The target is a DUF7660 family protein from an unclassified Pseudomonas, possibly a single domain of it.

Target sequence: MDLQTLLHQVHDDQTFLRFARALMADKTAHSSESTEWQNDTVEGFLESAIAWAEDSDFGIGQGLQPSNPWQQFAVFLYCGKIYE

Starting nanobody, numbered sequentially along the chain: QVQLQESGGGLVQAGGSLRLSCAASGGYIRNYNVAWFRQAPGKAREFAAGIYSRDGSTDYEDSVKGRFTISRDNAKNTMYLQMNSLKPEDTAVYYCAAGLPLYTDFDPENPDRYYWGKGTQVTVSS

Computed backbone of the complex, before any changes:
Amino acid sequence: MDLQTLLHQVHDDQTFLRFARALMADKTAHSSESTEWQNDTVEGFLESAIAWAEDSDFGIGQGLQPSNPWQQFAVFLYCGKIYE
Amino acid sequence: QVQLQESGGGLVQAGGSLRLSCAASGGYIRNYNVAWFRQAPGKAREFAAGIYSRDGSTDYEDSVKGRFTISRDNAKNTMYLQMNSLKPEDTAVYYCAAGLPLYTDFDPENPDRYYWGKGTQVTVSS
Repeated sequence: MDLQTLLHQVHDDQTFLRFARALMADKTAHSSESTEWQNDTVEGFLESAIAWAEDSDFGIGQGLQPSNPWQQFAVFLYCGKIYE
Repeated sequence: QVQLQESGGGLVQAGGSLRLSCAASGGYIRNYNVAWFRQAPGKAREFAAGIYSRDGSTDYEDSVKGRFTISRDNAKNTMYLQMNSLKPEDTAVYYCAAGLPLYTDFDPENPDRYYWGKGTQVTVSS
């Protein structure tokens, strides 16, 4: 349930999948009228994630570490939810 | 990207109160760690108060604890800083900031972690 805690913990494929499963469950639990999700389509989700990655140098510009690419990918997915 | 706009700054006498607002657009503040930082003339920017996205818990710099209260209104997409018992040393430009919820602290030495507002001046006269 706590996406932010799971996101912080991502460092390998197992922790990435835990986060990804929680993100899926989070979308299922929220209606399209929720103020938490910016996107309701696959296309919008990907557009938002891509925009964040391009804007932030895939998070490097925001302090993400290249030694943990699993967390970069998890933030990419998270930004599909939250980035505009 | 999320965009932030502060308001509510101004001139106030010592002992007085102000309420700062930070309105967000292009993103929902519920999804970010959000904070107020401040920068006094000739000084480094410092953390004042913050709210963690994951549990809504708050944190305060020691010199403002008990006098400042941070809050958020998710329906209005706005964060607030209620500042009471103001002192001349509280004089600063106050910035609201929003960051991805990856970090366990609010660190003014890593400004690239945050999306920043333009700042609002608070001046406390004796």

All structures and outcomes here are model predictions, and none has been checked by experiment.

## Trial 1: Leu102

Arginine in place of the binder's Leu102, in CDR3, was modeled and appeared to impair binding severely. The leucine had rested against the target's Leu7, Leu64 and Val75, with a backbone hydrogen bond to target His8. The variant could not be placed reliably, probably because this hydrophobic patch accommodates a charge poorly.

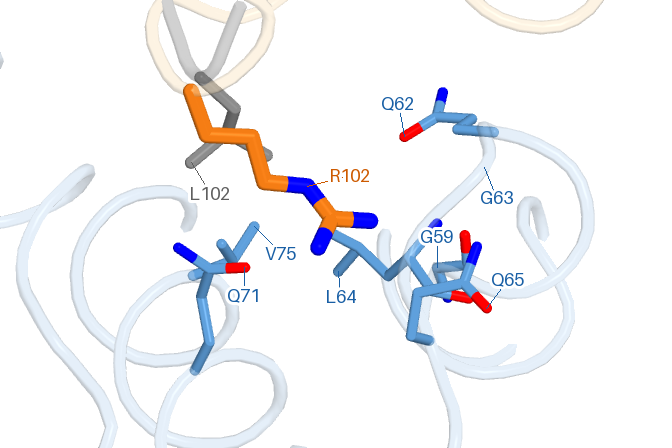
Arginine at 102, laid onto the earlier design's pose near target Leu64, Gln71 and Val75, with the old side chain gray, the new one orange and target residues blue. Each close-up shows one of several predicted models, with close polar atoms joined by dashes; the text goes by what most predictions agree on, which may be fewer bonds.

## Trial 2: Tyr28, Pro101 and Tyr103

Benchmarked against the working design, a variant with serine in place of Tyr28 and phenylalanines in place of Pro101 and Tyr103 ranked lower for predicted binding. In CDR1, Ser28 gave up the tyrosine's packing against target Thr35, Glu36 and Gln38. In CDR3, Phe101 added target Leu7 to the proline's contacts, while Phe103, lacking a hydroxyl, lost the hydrogen bonds to the backbone of target Gln62 and Gly63. The binder's Gln1 also lost hold of target Tyr83 and Glu84. No single substitution could be blamed.

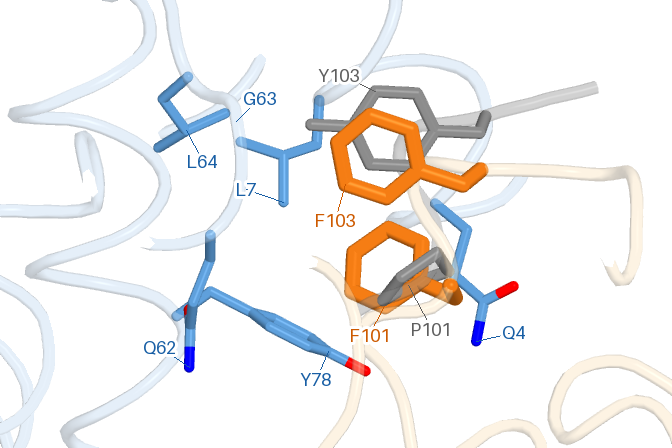
Phenylalanines at 101 and 103 with target Gln4, Leu7, Gln62, Gly63 and Tyr78.

## Trial 3: Tyr28

Predicted affinity with arginine in place of Tyr28 was essentially unaltered, and the tyrosine stayed. Arginine only grazed target Thr35 and Gln38, suggesting that the ring's packing on this loop was not essential.

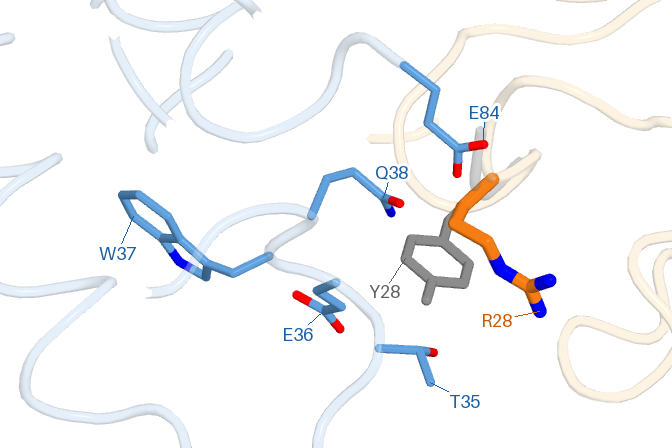
Arginine at 28 with target Thr35, Glu36 and Gln38.

## Trial 4: Leu100

For tyrosine in place of Leu100, the computed consequence was much worse binding. This CDR3 leucine had lightly touched the target's Trp52, Gln62, Val75, Cys79 and Ile82. The variant had no dependable pose, so this largely nonpolar site may lack room for a hydroxyl-bearing ring.

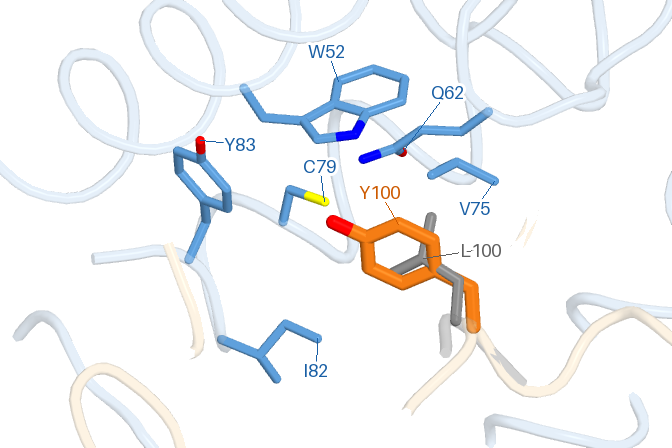
Tyrosine at 100 with target Trp52, Val75, Cys79 and Ile82.

## Trial 5: Asp112

Binding with asparagine in place of Asp112 was predicted to be stronger, and this became the working design. The CDR3 aspartate had only brushed target Gly61 and Gln62, whereas asparagine hydrogen-bonded to the backbone of Gly61. An amide can donate to a backbone carbonyl and a carboxylate cannot, which plausibly explains the gain.

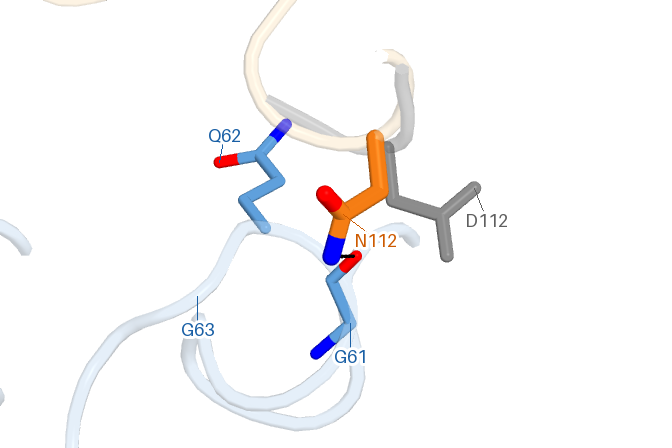
Asparagine at 112 with target Gly61, Gln62 and Gly63.

## Trial 6: Tyr115

With histidine in place of Tyr115, the nanobody was expected to associate less readily than the working design. The CDR3 tyrosine had hydrogen-bonded to target Gln62, which the shorter histidine scarcely reached. A new hydrogen bond from binder Gln1 to target Asp55 evidently did not compensate.

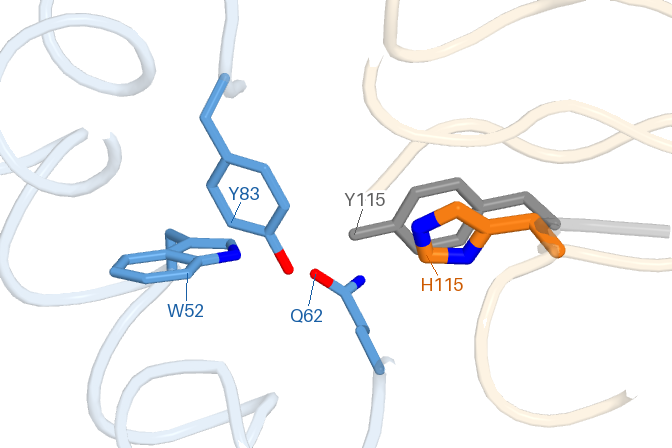
Histidine at 115 with target Trp52, Gln62 and Tyr83.

## Trial 7: Asn31, Leu100 and Tyr103

Proline in place of Asn31, isoleucine in place of Leu100 and histidine in place of Tyr103 were modeled together and appeared to impair binding severely. No credible complex emerged. In CDR1, Asn31 had hydrogen-bonded to the backbone of target Glu36 and, through its own backbone, to target Tyr78. Proline has no hydrogen-bond donor, but the altered branching at 100 or shorter reach at 103 could also have mattered.

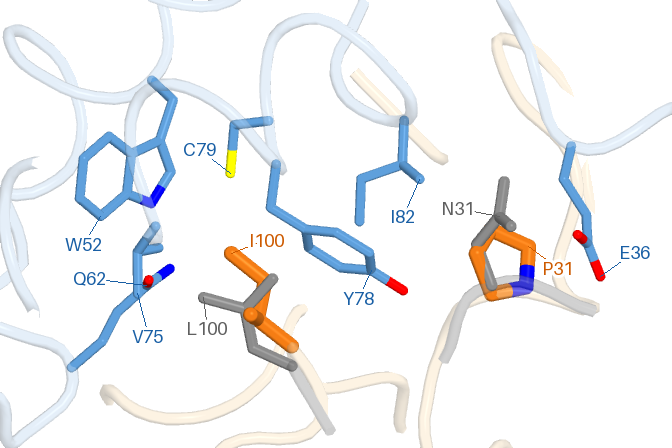
Proline at 31 and isoleucine at 100 with target Glu36, Trp52, Tyr78 and Ile82.

## Trial 8: Tyr28, Arg30 and Arg54

Against the working design, a variant with lysine in place of Tyr28, serine in place of Arg30 and glutamate in place of Arg54 ranked lower for predicted binding. Lys28 made only glancing contacts, and Ser30 lost the arginine's contact with target Glu36. In CDR2, Glu54 replaced a salt bridge to target Asp2 with a pairing of like charges. Removing arginines from these acidic residues was a likely cost, though neither change was tested alone.

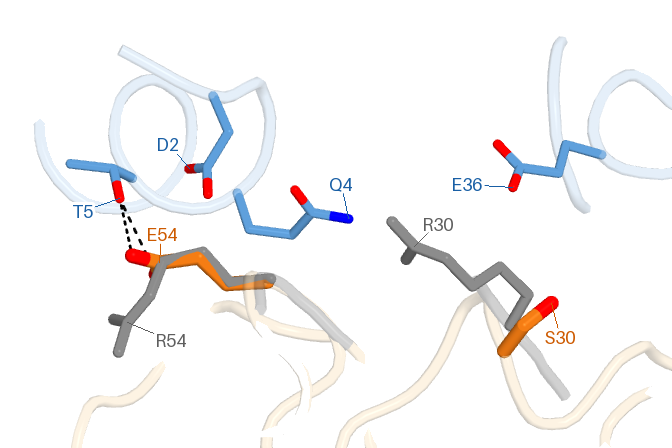
Serine at 30 and glutamate at 54 with target Asp2, Gln4 and Glu36.

## Trial 9: Ser53

Predicted affinity with arginine in place of Ser53 was compromised. The CDR2 serine had hydrogen-bonded to target Gln4. Arginine instead formed a salt bridge with target Glu36 but came close to target Lys81. That repulsion and the lost serine bond may have outweighed both the bridge and new backbone hydrogen bonds from binder Arg54 and Pro101 to target Gln4.

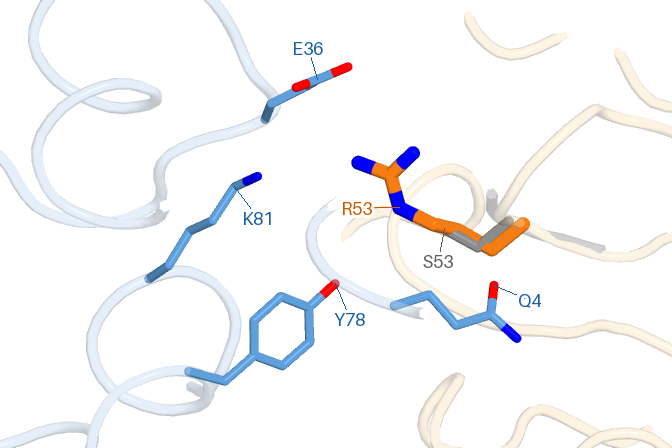
Arginine at 53 with target Gln4, Glu36 and Lys81.

## Trial 10: Tyr32

Lysine in place of Tyr32 made computed binding much worse. The CDR1 tyrosine had lain against target Ile82, and the variant found no trustworthy pose. A flexible, charged chain was presumably a poor cover for that nonpolar residue.

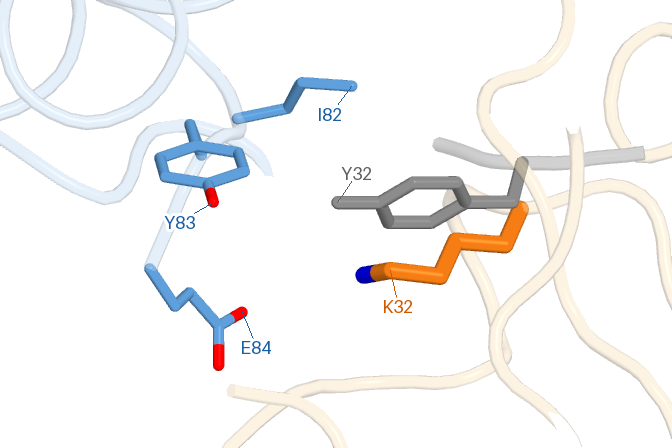
Lysine at 32 with target Ile82, Tyr83 and Glu84.

## Trial 11: Gly27, Ser53 and Leu100

Predicted binding was far weaker with lysine in place of Gly27, glutamine in place of Ser53 and phenylalanine in place of Leu100. The backbone of Gly27, in CDR1, had hydrogen-bonded to target Glu84, and Ser53 to target Gln4. The variant could not be positioned with confidence. A ring at 100 echoed trial 4, but every side chain here grew, so the cause remained open.

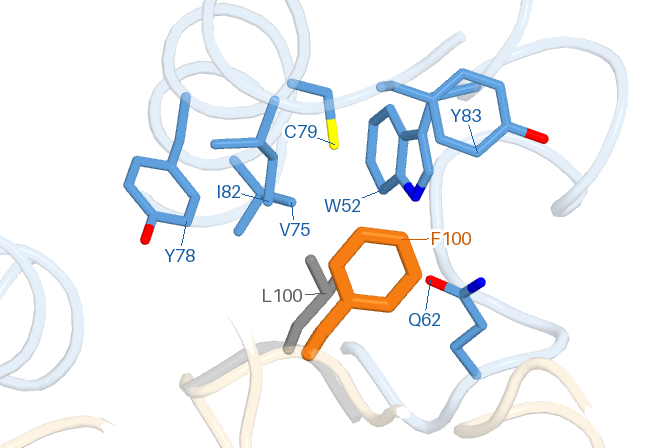
Phenylalanine at 100 with target Trp52, Val75, Tyr78 and Cys79.

## Trial 12: Pro101

With tyrosine in place of Pro101, the nanobody was expected to associate less readily than the working design. Proline had fitted against target Gln4 and Tyr78, and tyrosine kept only Gln4. Proline's compact shape and its restraint of the CDR3 backbone may both have been missed.

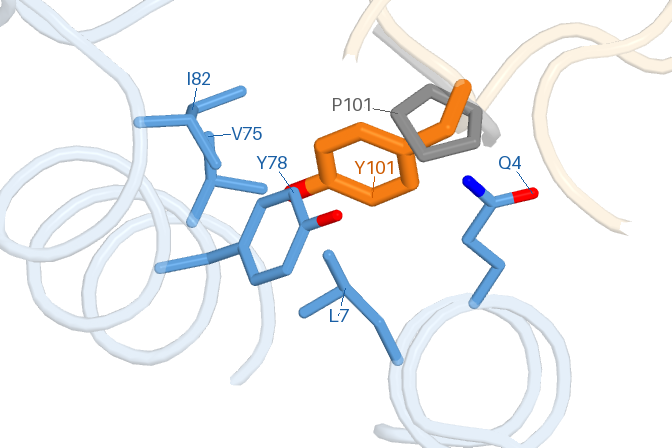
Tyrosine at 101 with target Gln4, Leu7 and Tyr78.

## Trial 13: Pro101

Histidine in place of Pro101 appeared, in the model, to impair binding severely. No reliable pose remained in which to compare contacts with target Gln4 and Tyr78. Histidine is smaller than tyrosine yet fared worse, so bulk alone seemed an insufficient explanation.

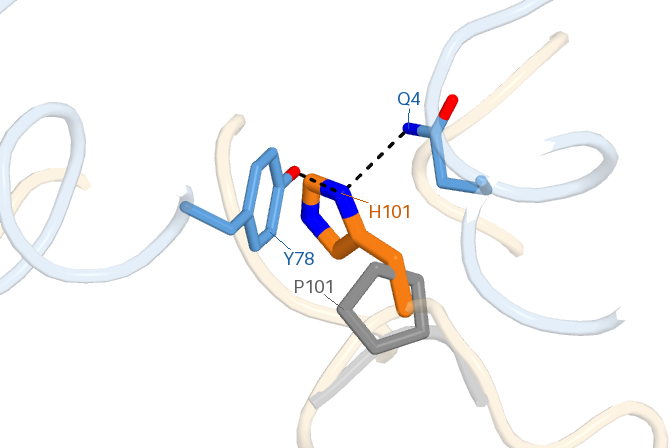
Histidine at 101 with target Gln4 and Tyr78.

## Trial 14: Tyr52, Leu102 and Thr104

A variant with asparagine in place of the binder's Tyr52, valine in place of Leu102 and isoleucine in place of Thr104 ranked above the working design for predicted binding, and all were carried forward. Val102 kept the leucine's contacts and added target Gln71. Neither Tyr52 nor Thr104 had touched the target consistently; now Ile104, in CDR3, leaned on target His8, and Asn52, in CDR2, skimmed target Gln4. Binder Asn33 gained a hydrogen bond to target Gln4, and Tyr103 another to the backbone of target Leu64. A closer CDR3 fit was a plausible cause, but the credit could not be divided.

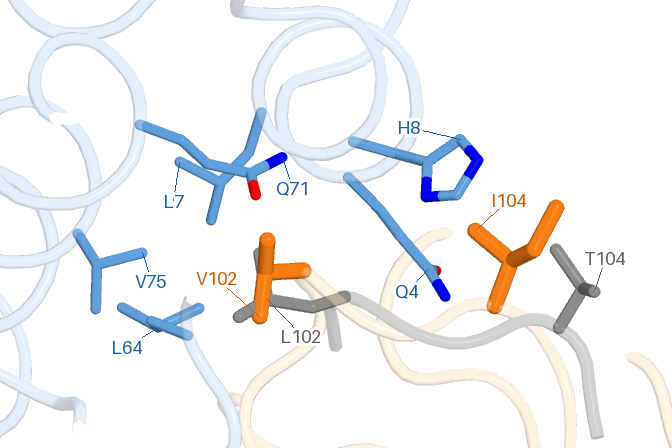
Valine at 102 and isoleucine at 104 with target Leu7, His8, Leu64, Gln71 and Val75.

## Trial 15: Tyr103

Predicted affinity with glutamine in place of Tyr103 was badly compromised. Tyrosine had hydrogen-bonded to the backbone of target Gln62, Gly63 and Leu64, which glutamine only grazed. Binder Arg54 also lost its salt bridge to target Asp2. Polarity alone seemed insufficient: this loop probably needed a hydroxyl held out on a long, rigid side chain.

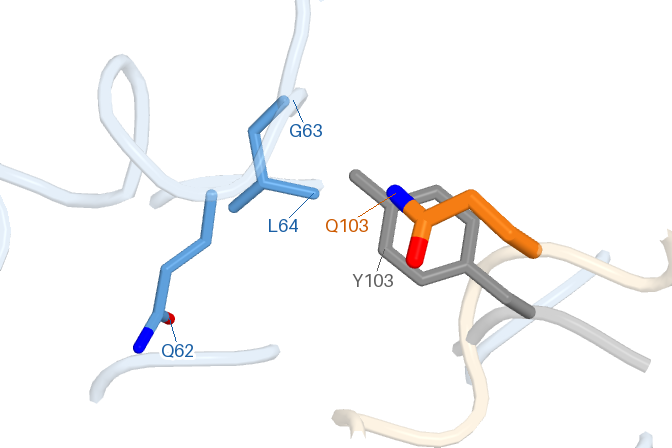
Glutamine at 103 with target Gln62, Gly63 and Leu64.

## Trial 16: Pro101

For arginine in place of Pro101, the computed consequence was much worse binding. Proline's fit against target Gln4 and Tyr78 gave way to an uncertain pose. Aromatic and charged replacements had now both fallen short, consistent with a need for proline's particular shape.

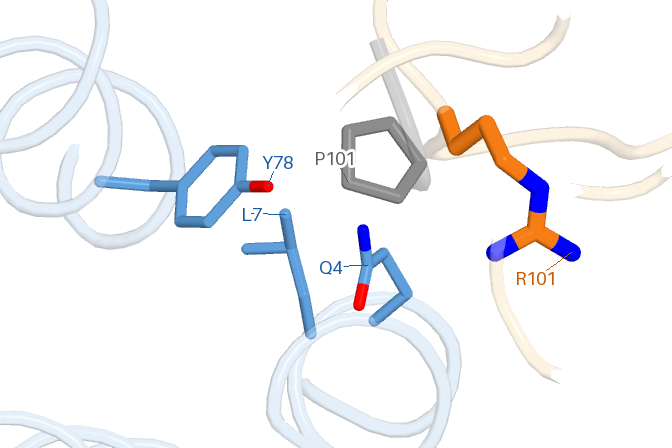
Arginine at 101 with target Gln4, Leu7 and Tyr78.

## Trial 17: Gly99

Binding with valine in place of Gly99 was predicted to be stronger, and the substitution was kept. Neither residue made lasting contact with the target. Binder Tyr103 gained packing against target Leu64, while Asn33 lost its bond to target Gln4 and Asn112 its packing against target Gln62. These contacts did not clearly explain the gain; valine may have stiffened CDR3.

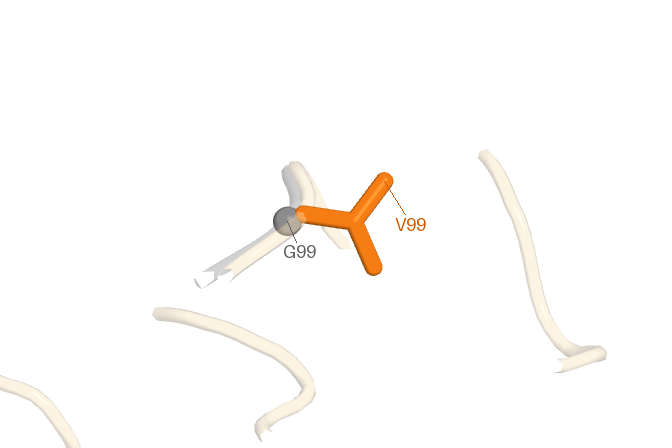
Valine at 99, with no target residue close enough to be drawn.

## The final design

The best design carried Asn52, Val99, Val102, Ile104 and Asn112. It ranked far above the starting nanobody for predicted binding, with moderate confidence in the modeled interface.

Final sequence: QVQLQESGGGLVQAGGSLRLSCAASGGYIRNYNVAWFRQAPGKAREFAAGINSRDGSTDYEDSVKGRFTISRDNAKNTMYLQMNSLKPEDTAVYYCAAVLPVYIDFDPENPNRYYWGKGTQVTVSS

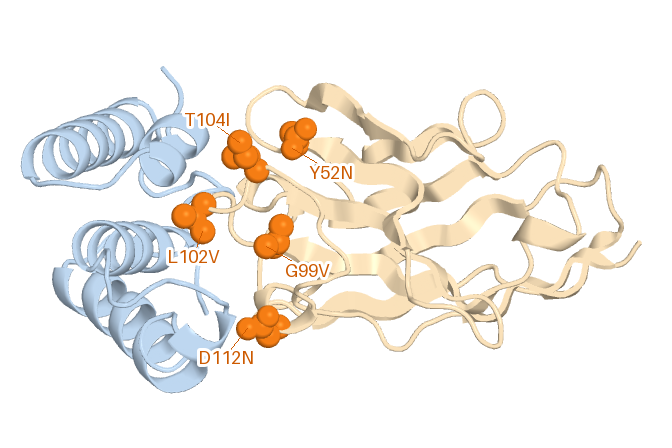
The whole final complex, with the target pale blue, the binder pale orange and side chains that differ from the start as orange spheres.

## What the target wants

The predictions favored an interface centered on CDR3: leucine at 100 against target Trp52, Tyr78 and Cys79, proline at 101 against target Gln4 and Tyr78, and an aliphatic residue at 102 on target Leu7, Leu64 and Val75. The target's loop region from Gly61 to Leu64 suited hydrogen-bonding partners, namely Tyr103, Asn112 and Tyr115. Valine at 99 helped, apparently indirectly, while Asn52, Val102 and Ile104 were supported only as a set.

Outside CDR3, the models favored Tyr32 over target Ile82 and serine over arginine at 53. With less direct evidence, they supported keeping Asn31 and the arginines at 30 and 54 that faced target Glu36 and Asp2. Position 28 tolerated arginine. They disfavored positive charge at 32 or 102, aromatic rings at 100, every tested replacement of Pro101, and shorter polar substitutes for the tyrosines at 103 and 115.